Client: What is the target here, and what are we starting from? I have two sequences in front of me.
The target: MDILLIQPPVHDFYLTQKRTIPYGLASIAASLEAEGFKTQIMDSLATRKSKPIPWPKDLSYLHAFYGRKDQSPFGLFHSFRHFGYSFQHIGKIARESGAFLIGISSLFTAYSNEALATAEIIKRWHPDCQIVIGGHHPTYFPTEVLLHPAIDFVLRGEAEKSMPALAKALKNNTPINTIPGITYKKKTIVSSFTHQ
The starting binder, a nanobody: QVQLVESGGGLVQAGGSLRLSCAASGSIFRISAMGWYRQAPGKQRELVAAITRRGNTIYADSVKGRFTISRDNAKNTVYLQMNSLKPGDTAVYYCNLMHYPGPILTQYWGQGTQVTVSS

In silico complex, binder last:
């Protein structure tokens, strides 16, 4: 597979019913296939599986009120959970894909940590790939997202044109600085292209 | 394996209506999500409307209240009723089928049908 597109899992007390189908990734995949890239979509939310996880630090003060079993009726509204396929399963699919470029959708600011954790596990299982992240959160906070060591590129805005352009530039080892909406690490990305 | 055949496109006056149809071959229609996307020249392909296998619908803001997606599982067909058409609705309209029995999505596209709205 040349390219893998991923909708990340969600960490929350309960899963919202919004955007369970990654319609935006379907459009991007069509544009990539039109340029001759073999593309696959992984929807990490295409399961009813969930499991409890530790509360994040910024919500830890709530744990004293909601996370205590003796103070919650069944923990149904107070269990912080990972919804979707496990990160290990995502890492395995990424490795098995053999994709040189992996795109991660980050549609909601509230779930940006899950997108970054998805990038982390992918780099662990498939260290040779390059990771691009796009969607609502990276469009408004590209510098913050790009500081994460697992992220190679951020695409702001219209990914249907910019994603194929990025894929072609990486395949052909040509400059990326003219790609619309791209944000990348100047020192790392410039060094990579000049040394290759 | 799966073929999607769109019909019902054409030229229509602003304020008019069209009904697009997409017939799906094969056995996975009833267990798949169906959608309509559109692409104007020089623009990105965008979602117009989608309907899940259970009948839940979603619409782009630009078409909400004017367009209606529906499905007939007995005929393996998805429809897009387009009312109050505007020149900005001019595009090639593509049928999409998404089948996802596990984490990997398989999708199929039709060849598209042209919709042209004259002022």
């Amino acid at each position: 597979m040349d390219i893998l597109l991923i909708q990340p899992p969600v960490h929350d007390f309960y899963l919202t019913q919004k955007r369970t189908i990654p319609y935006g990734l379907a459009s991007i995949a069509a544009s990539l296939e039109a340029e001759g890239f073999k593309t696959q979509i992984m929807d990490s939310l295409a399961t009813r599986k969930s499991k409890p996880i530790p509360w994040p630090k910024d919500l830890s003060y709530l744990h004293a009120f909601y996370g205590r079993k003796d103070q919650s009726p069944f923990g149904l509204f107070h269990s912080f959970r990972h919804f979707g396929y496990s990160f290990q399963h995502i890492g395995k699919i990424a490795r098995e894909s053999g994709a040189f470029l992996i795109g991660i959708s980050s549609l909601f600011t509230a779930y940006s940590n899950e997108a970054l954790a998805t990038a982390e596990i992918i780099k662990r299982w498939h260290p040779d790939c390059q990771i691009v992240i796009g969607g609502h959160h990276p469009t408004y906070f590209p510098t913050e997202v790009l500081l994460h060591p697992a992220i190679d590129f951020v695409l702001r805005g219209e990914a249907e044109k910019s994603m194929p352009a990025l894929a072609k530039a990486l395949k052909n080892n040509t400059p990326i600085n003219t790609i619309p909406g791209i944000t990348y690490k100047k020192k790392t990305i410039v060094s990579s292209f000049t040394h290759q | 394996q799966v073929q999607l055949v769109e019909s019902g496109g054409g030229l229509v006056q602003a304020g008019g209506s069209l009904r697009l149809s997409c017939a799906a071959s094969g056995s996975i229609f009833r267990i798949s999500a169906m959608g309509w996307y559109r692409q104007a020249p020089g623009k990105q392909r965008e979602l117009v409307a989608a309907i899940t296998r259970r009948g839940n619908t979603i619409y782009a803001d630009s078409v909400k209240g004017r367009f209606t997606i529906s499905r007939d599982n007995a005929k393996n067909t998805v429809y897009l009723q387009m009312n109050s058409l505007k020149p900005g609705d001019t595009a090639v309209y593509y049928c999409n089928l998404m089948h996802y029995p596990g984490p990997i999505l398989t999708q199929y596209w039709g060849q598209g049908t042209q919709v042209t709205v004259s002022s």

Consultant: The target is a B12-binding domain-containing protein from Desulfobacteraceae, and the sequence may be only one domain of it. Structures and outcomes alike are computed: they reflect how good each interface is predicted to be, and no experiment stands behind them. Residues are numbered sequentially along each chain.

Client: Where on the target does the nanobody sit?

Consultant: On a largely greasy patch. One part is a helix with Tyr23, Ala26, Ala29, Ala30 and Ala34. Beside it runs a strand, Gln40 to Asp43, and around them lie a loop from Arg19 to Pro22, plus Ala46, Tyr85 and Ile93. In the starting model, the binder's CDR3 covers the strand and part of the helix, CDR2 rests on Tyr23, and several framework residues join in. The binder's Pro103 and Leu105 also pair with the target strand, backbone to backbone, at Asp43 and Ile41.

Client: Let's begin in CDR3. If we swap in the Q107M variant, does the binder hold onto the target any differently?

Consultant: Yes, it is predicted to hold on better, so Q107M becomes the best design so far. Gln107 packs against the target's Ala26 and its side chain hydrogen-bonds to that residue's backbone. Met107 gives up the hydrogen bond but keeps the packing. Elsewhere, the binder's Tyr37 now packs on Ala30 and its Arg45 on Ala34. A likely reason is that a greasy side chain suits this alanine-rich surface better than a polar one.

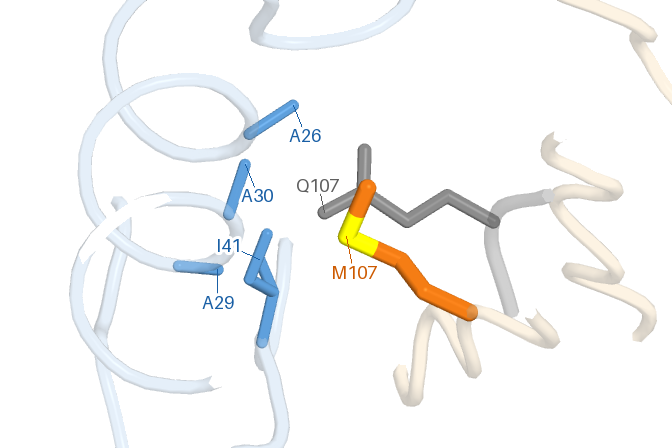
Close-up of Q107M near the target's Ala26, Ala29, Ala30 and Ile41, with the old side chain in gray, the new one in orange and the target's residues in blue. These views use one predicted model apiece and draw its polar contacts as dashes; some don't hold up in repeat predictions, and the text doesn't count them.

Client: Now CDR2. Does I58Y make the binder–target association less stable?

Consultant: No, the predicted stability is about the same, and the best design so far stays as it is. Ile58 packs on the target's Tyr23, and Tyr58 does too. Both side chains offer a sizeable nonpolar surface, which probably explains why one can stand in for the other. The added ring and hydroxyl bring no new partner in the model.

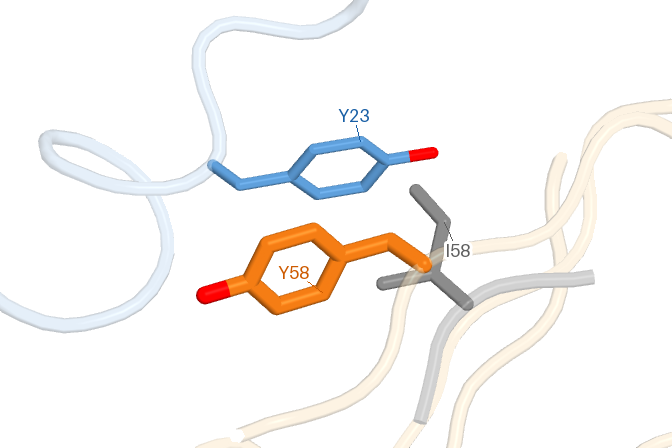
Close-up of I58Y beside the target's Tyr23.

Client: Back to CDR3. I'm planning to introduce I104T. What happens to binding?

Consultant: Binding is predicted to drop sharply, and the substitution is not kept. In the best design so far, Ile104 lies against the target's Gln40, Met42 and Ile93. With Thr104 the model no longer settles on a trustworthy placement, so there are no new contacts to read. Threonine is smaller and more polar than isoleucine, so it probably fills this greasy spot poorly.

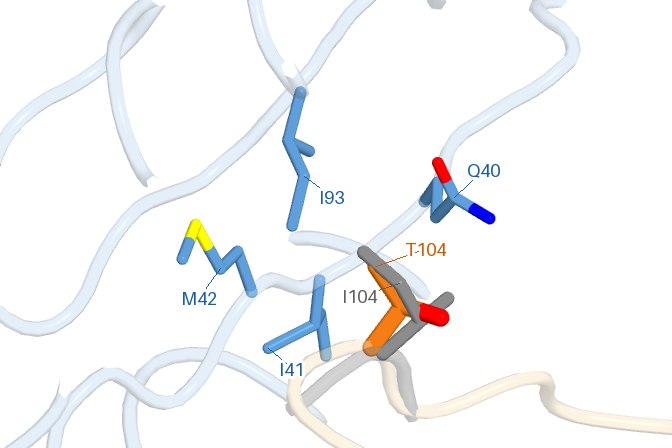
Close-up of I104T with the target's Gln40, Ile41, Met42 and Ile93.

Client: Is the L105Q variant an improvement over the best design so far for binding the target?

Consultant: No, it's predicted to be a step backward, a plain one though not a collapse. Leu105 packs on the target's Pro22 and Ile41, and its backbone pairs with that of Ile41. Gln105 keeps the backbone pairing and the contact with Ile41 but loses Pro22. The polar side chain is probably a poorer match for these nonpolar neighbours. Leu105 stays.

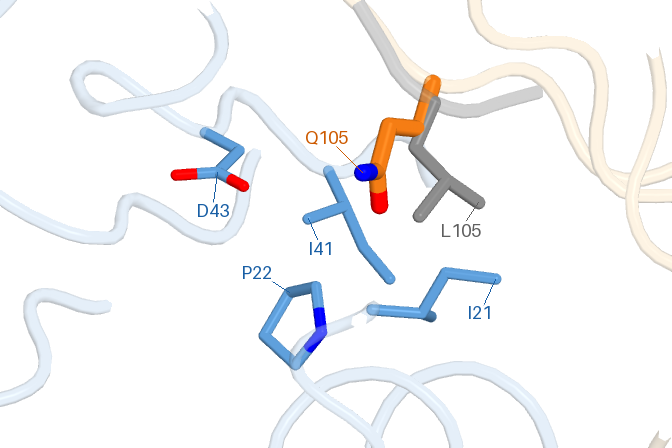
Close-up of L105Q with the target's Ile21, Pro22, Ile41 and Asp43.

Client: What about the proline in the same loop? If we swap in the P103G variant, does the binder hold onto the target any differently?

Consultant: Yes, it is predicted to lose hold badly, so Pro103 remains. That proline packs on the target's Met42 and Tyr85, while its backbone hydrogen-bonds with the backbone of Asp43. The Gly103 mutant has no reliable modelled pose, so the fate of each contact is unknown. Glycine has no side chain to cover Met42 and Tyr85, which may be part of the problem.

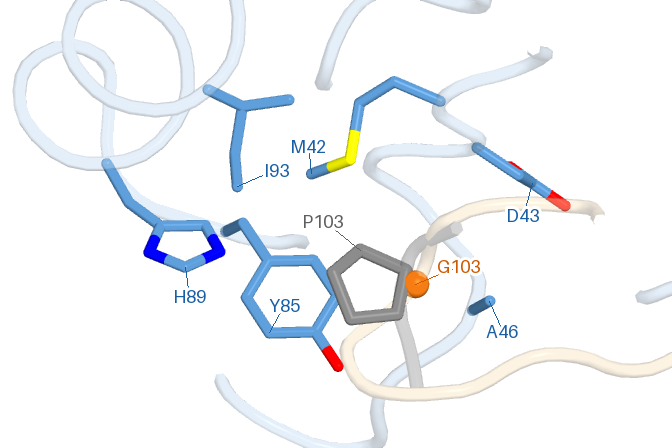
Close-up of P103G with the target's Met42, Asp43, Ala46, Tyr85, His89 and Ile93.

Client: Valine at least brings a greasy side chain. Does P103V make the association less stable?

Consultant: Yes, the association is predicted to become much less stable, and the best design so far is unchanged. Pro103 has the same contacts to lose: Met42, Tyr85 and the backbone pairing with Asp43. Again the mutant gives no dependable pose. Valine is nonpolar, so greasiness alone doesn't seem to be enough here. The contacts don't say what else proline supplies.

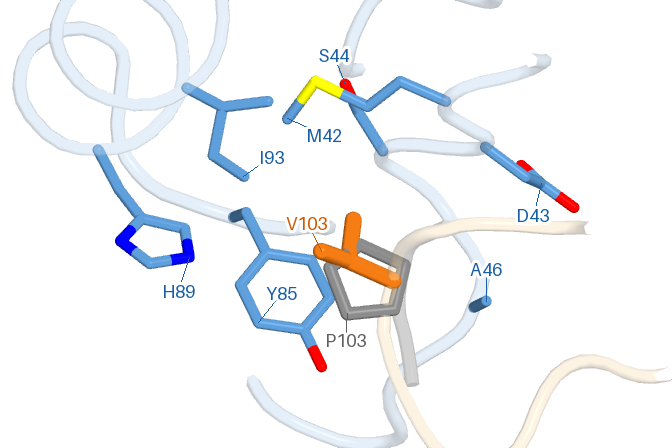
Close-up of P103V with the target's Met42, Asp43, Ser44, Ala46, Tyr85, His89 and Ile93.

Client: Then something much larger. I'm planning to introduce P103W. What happens to binding?

Consultant: Binding is predicted to fall steeply, so this substitution is dropped as well. The starting point is still Pro103 against Met42 and Tyr85, paired with Asp43. Trp103 leaves the model without a pose worth reading. Tryptophan is far bulkier than proline and may simply not fit. Taken with glycine and valine, the result suggests that this position depends on proline itself rather than on size or greasiness alone.

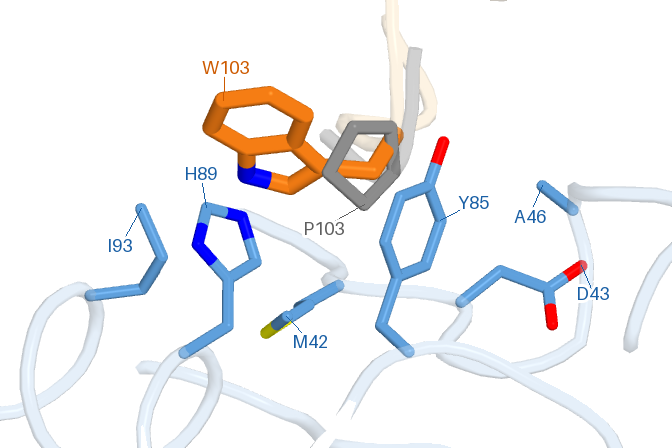
Close-up of P103W with the target's Met42, Asp43, Ala46, Tyr85, His89 and Ile93.

Client: Let's return to the methionine we carried forward. Is the M107A variant an improvement over the best design so far?

Consultant: No, it's predicted to be a large step backward, and Met107 stays. Met107 packs on the target's Ala26. With Ala107 the model can't place the binder with any confidence. Alanine is nonpolar too, but much shorter, so it probably leaves the contact with Ala26 unfilled. Length seems to matter here alongside greasiness.

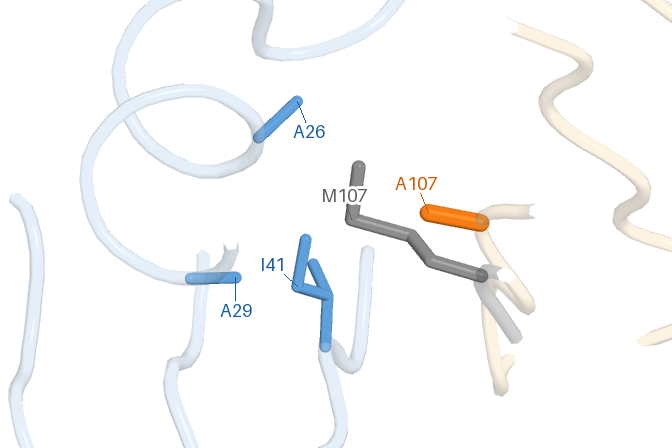
Close-up of M107A with the target's Ala26, Ala29 and Ile41.

Client: Position 104 did not take threonine. If we swap in the I104Y variant, does the binder hold onto the target any differently?

Consultant: Yes, it is predicted to lose hold, again by a wide margin, so Ile104 is retained. Ile104 sits against the target's Gln40, Met42 and Ile93, and the Tyr104 mutant yields no firm pose to compare. Tyrosine is larger than isoleucine and carries a hydroxyl, so it may be too big or too polar for this site. Threonine and tyrosine together suggest that the position is particular about both size and polarity.

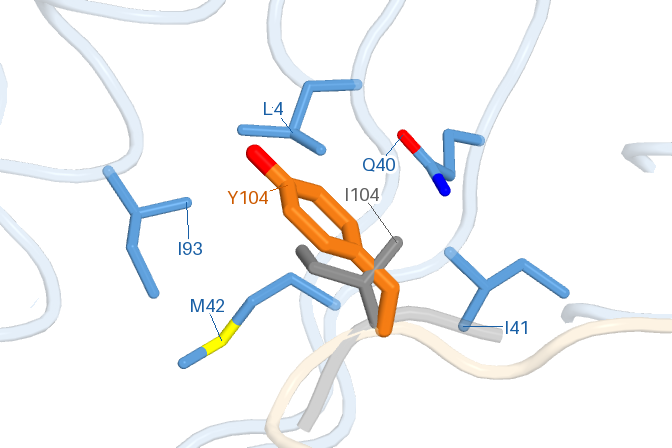
Close-up of I104Y with the target's Leu4, Gln40, Ile41, Met42 and Ile93.

Client: There is another proline in CDR3. Does P101D make the association less stable?

Consultant: No, the association is predicted to become much more stable, and P101D joins the best design so far. Neither Pro101 nor Asp101 has a steady contact with the target. The change shows up next door: the binder's Tyr100 now hydrogen-bonds to the target's Asp43 and packs on Asp43 and Ala46. The benefit may therefore be indirect, through Tyr100, but the contacts don't show how Asp101 brings it about.

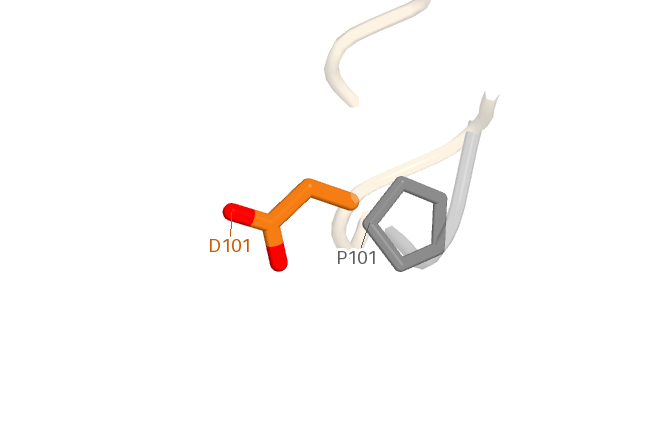
Close-up of P101D, where no target residue lies close enough to be drawn.

Client: I'm planning to introduce G102A, right beside it. What happens to binding?

Consultant: Binding is predicted to decrease greatly, so Gly102 stays. Gly102 only grazes the target's Ala46 and Tyr85, and Ala102 does the same. The contacts therefore don't explain the loss. Alanine adds just one methyl group, but it is also less flexible than glycine, so the loop's shape may be what suffers.

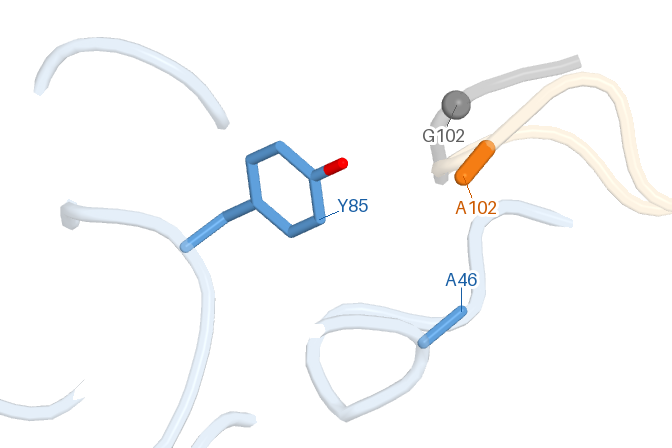
Close-up of G102A with the target's Ala46 and Tyr85.

Client: Position 107 once more, this time with a charge. Is the M107R variant an improvement over the best design so far?

Consultant: No, it's predicted to be a big step backward, and methionine is kept. Met107 packs on the target's Ala26. In the mutant the binder shifts to a different pose, where Arg107 forms a salt bridge with the target's Glu144 and packs against it. Arginine is long enough, but its charge is probably out of place beside Ala26. The new salt bridge isn't expected to make up for the pose that is lost.

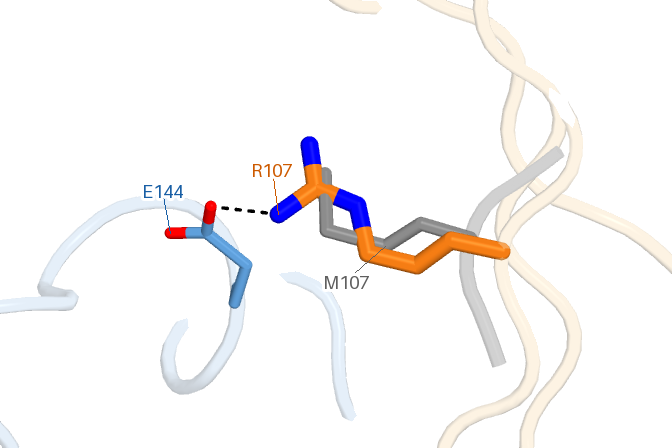
Close-up of M107R near the target's Glu144, with the old binder laid onto the new pose.

Client: On to CDR2, and another charge. If we swap in the R54E variant, does the binder hold onto the target any differently?

Consultant: Yes, it is predicted to hold on better, and R54E is carried forward. Arg54 lies close to the target's Arg19, and both are positively charged. Glu54 makes no steady contact of its own. The gain probably comes from removing that repulsion, since the model shows no new bond to Arg19.

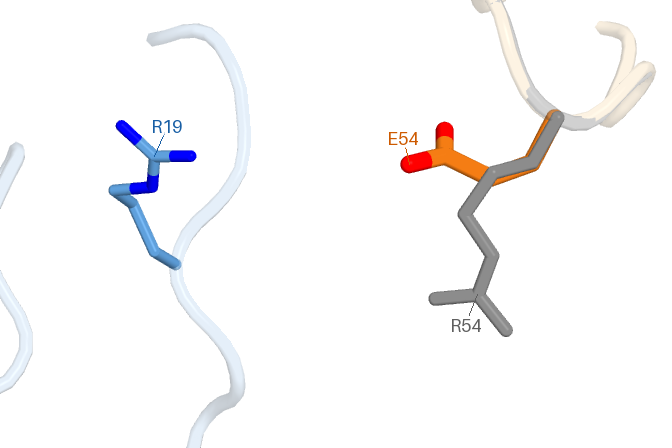
Close-up of R54E with the target's Arg19.

Client: Does A50S, also in CDR2, make the association less stable?

Consultant: No, the association is predicted to become more stable, so A50S is kept too. Ala50 packs on the target's Tyr23. Ser50 still does, and adds a hydrogen bond to it. In exchange, the binder's Tyr100 no longer packs on the target's Ile21. Serine is small like alanine but has a hydroxyl, so the added hydrogen bond is the likely source of the gain.

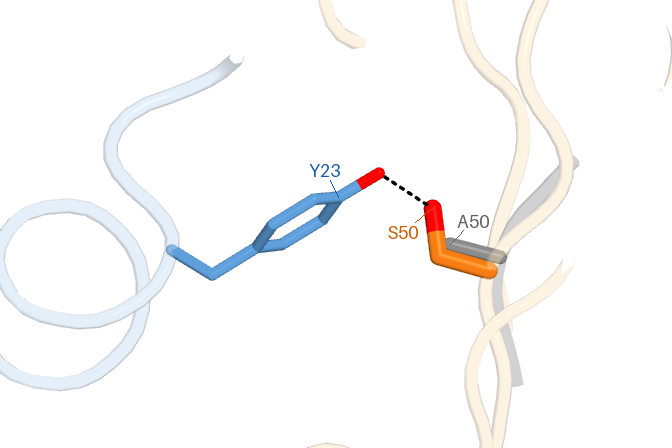
Close-up of A50S with the target's Tyr23.

Client: You keep mentioning Tyr100. I'm planning to introduce Y100N. What happens to binding?

Consultant: Binding is predicted to decrease severely, and Tyr100 stays. Tyr100 hydrogen-bonds to the target's Asp43 and packs on Asp43 and Ala46. Asn100 keeps only the contact with Ala46. Other contacts shift as well: the binder's Tyr37 leaves Ala30, Arg45 leaves Ala34 and Trp109 loses its hydrogen bond to Glu33. Meanwhile Leu47 picks up Tyr23, Pro103 picks up Ile93 and Met107 picks up Ile41. Asparagine is smaller and has no aromatic ring, so it probably can't replace what tyrosine does at Asp43.

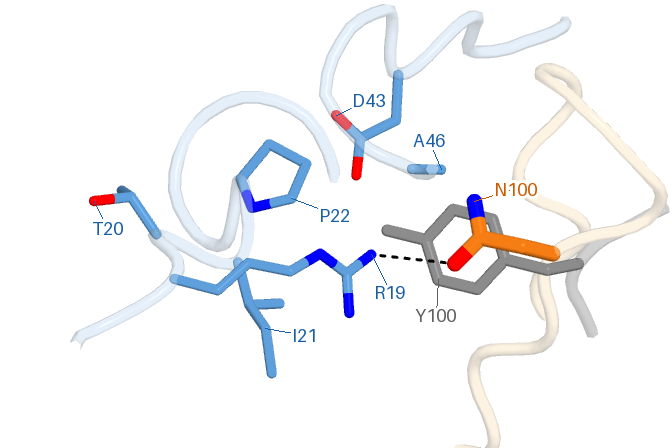
Close-up of Y100N with the target's Arg19, Thr20, Ile21, Pro22, Asp43 and Ala46.

Client: Which design comes out on top, then?

Consultant: The one carrying Q107M, P101D, R54E and A50S, which is predicted to bind far better than the starting nanobody.
Its sequence: QVQLVESGGGLVQAGGSLRLSCAASGSIFRISAMGWYRQAPGKQRELVASITREGNTIYADSVKGRFTISRDNAKNTVYLQMNSLKPGDTAVYYCNLMHYDGPILTMYWGQGTQVTVSS

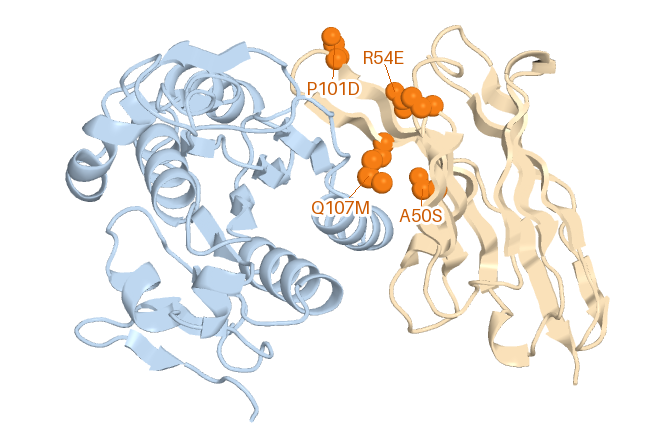
The whole final complex, with the target in pale blue, the binder in pale orange and the side chains that differ from the start as orange spheres.

Client: So what does this target want from a binder?

Consultant: The predictions favor a CDR3 that lays fitted, mostly greasy side chains along the strand. Keep isoleucine at 104, against Gln40, Met42 and Ile93, since both a smaller polar residue and a larger aromatic one fail there. Keep proline at 103, where glycine, valine and tryptophan all fail. Leucine at 105 is favored over glutamine, which loses Pro22. At 107, facing Ala26, use a long, uncharged, greasy side chain: methionine is favored over glutamine, and both alanine and arginine do far worse.

Client: And the rest of the surface?

Consultant: Tyrosine at 100 suits Asp43 and Ala46, and asparagine is a poor substitute. Aspartate at 101 and glycine at 102 are favored too, though neither preference is explained by direct contacts. In CDR2, a small residue with a hydroxyl at 50 suits Tyr23, while 58 accepts isoleucine or tyrosine. Avoid a positive charge at 54, near Arg19. Glutamate is favored over arginine there, but no neutral residue has been compared. The framework residues Tyr37, Gln44, Arg45 and Trp109 also touch the target in the final model. None of them has been varied, so how much they matter remains open.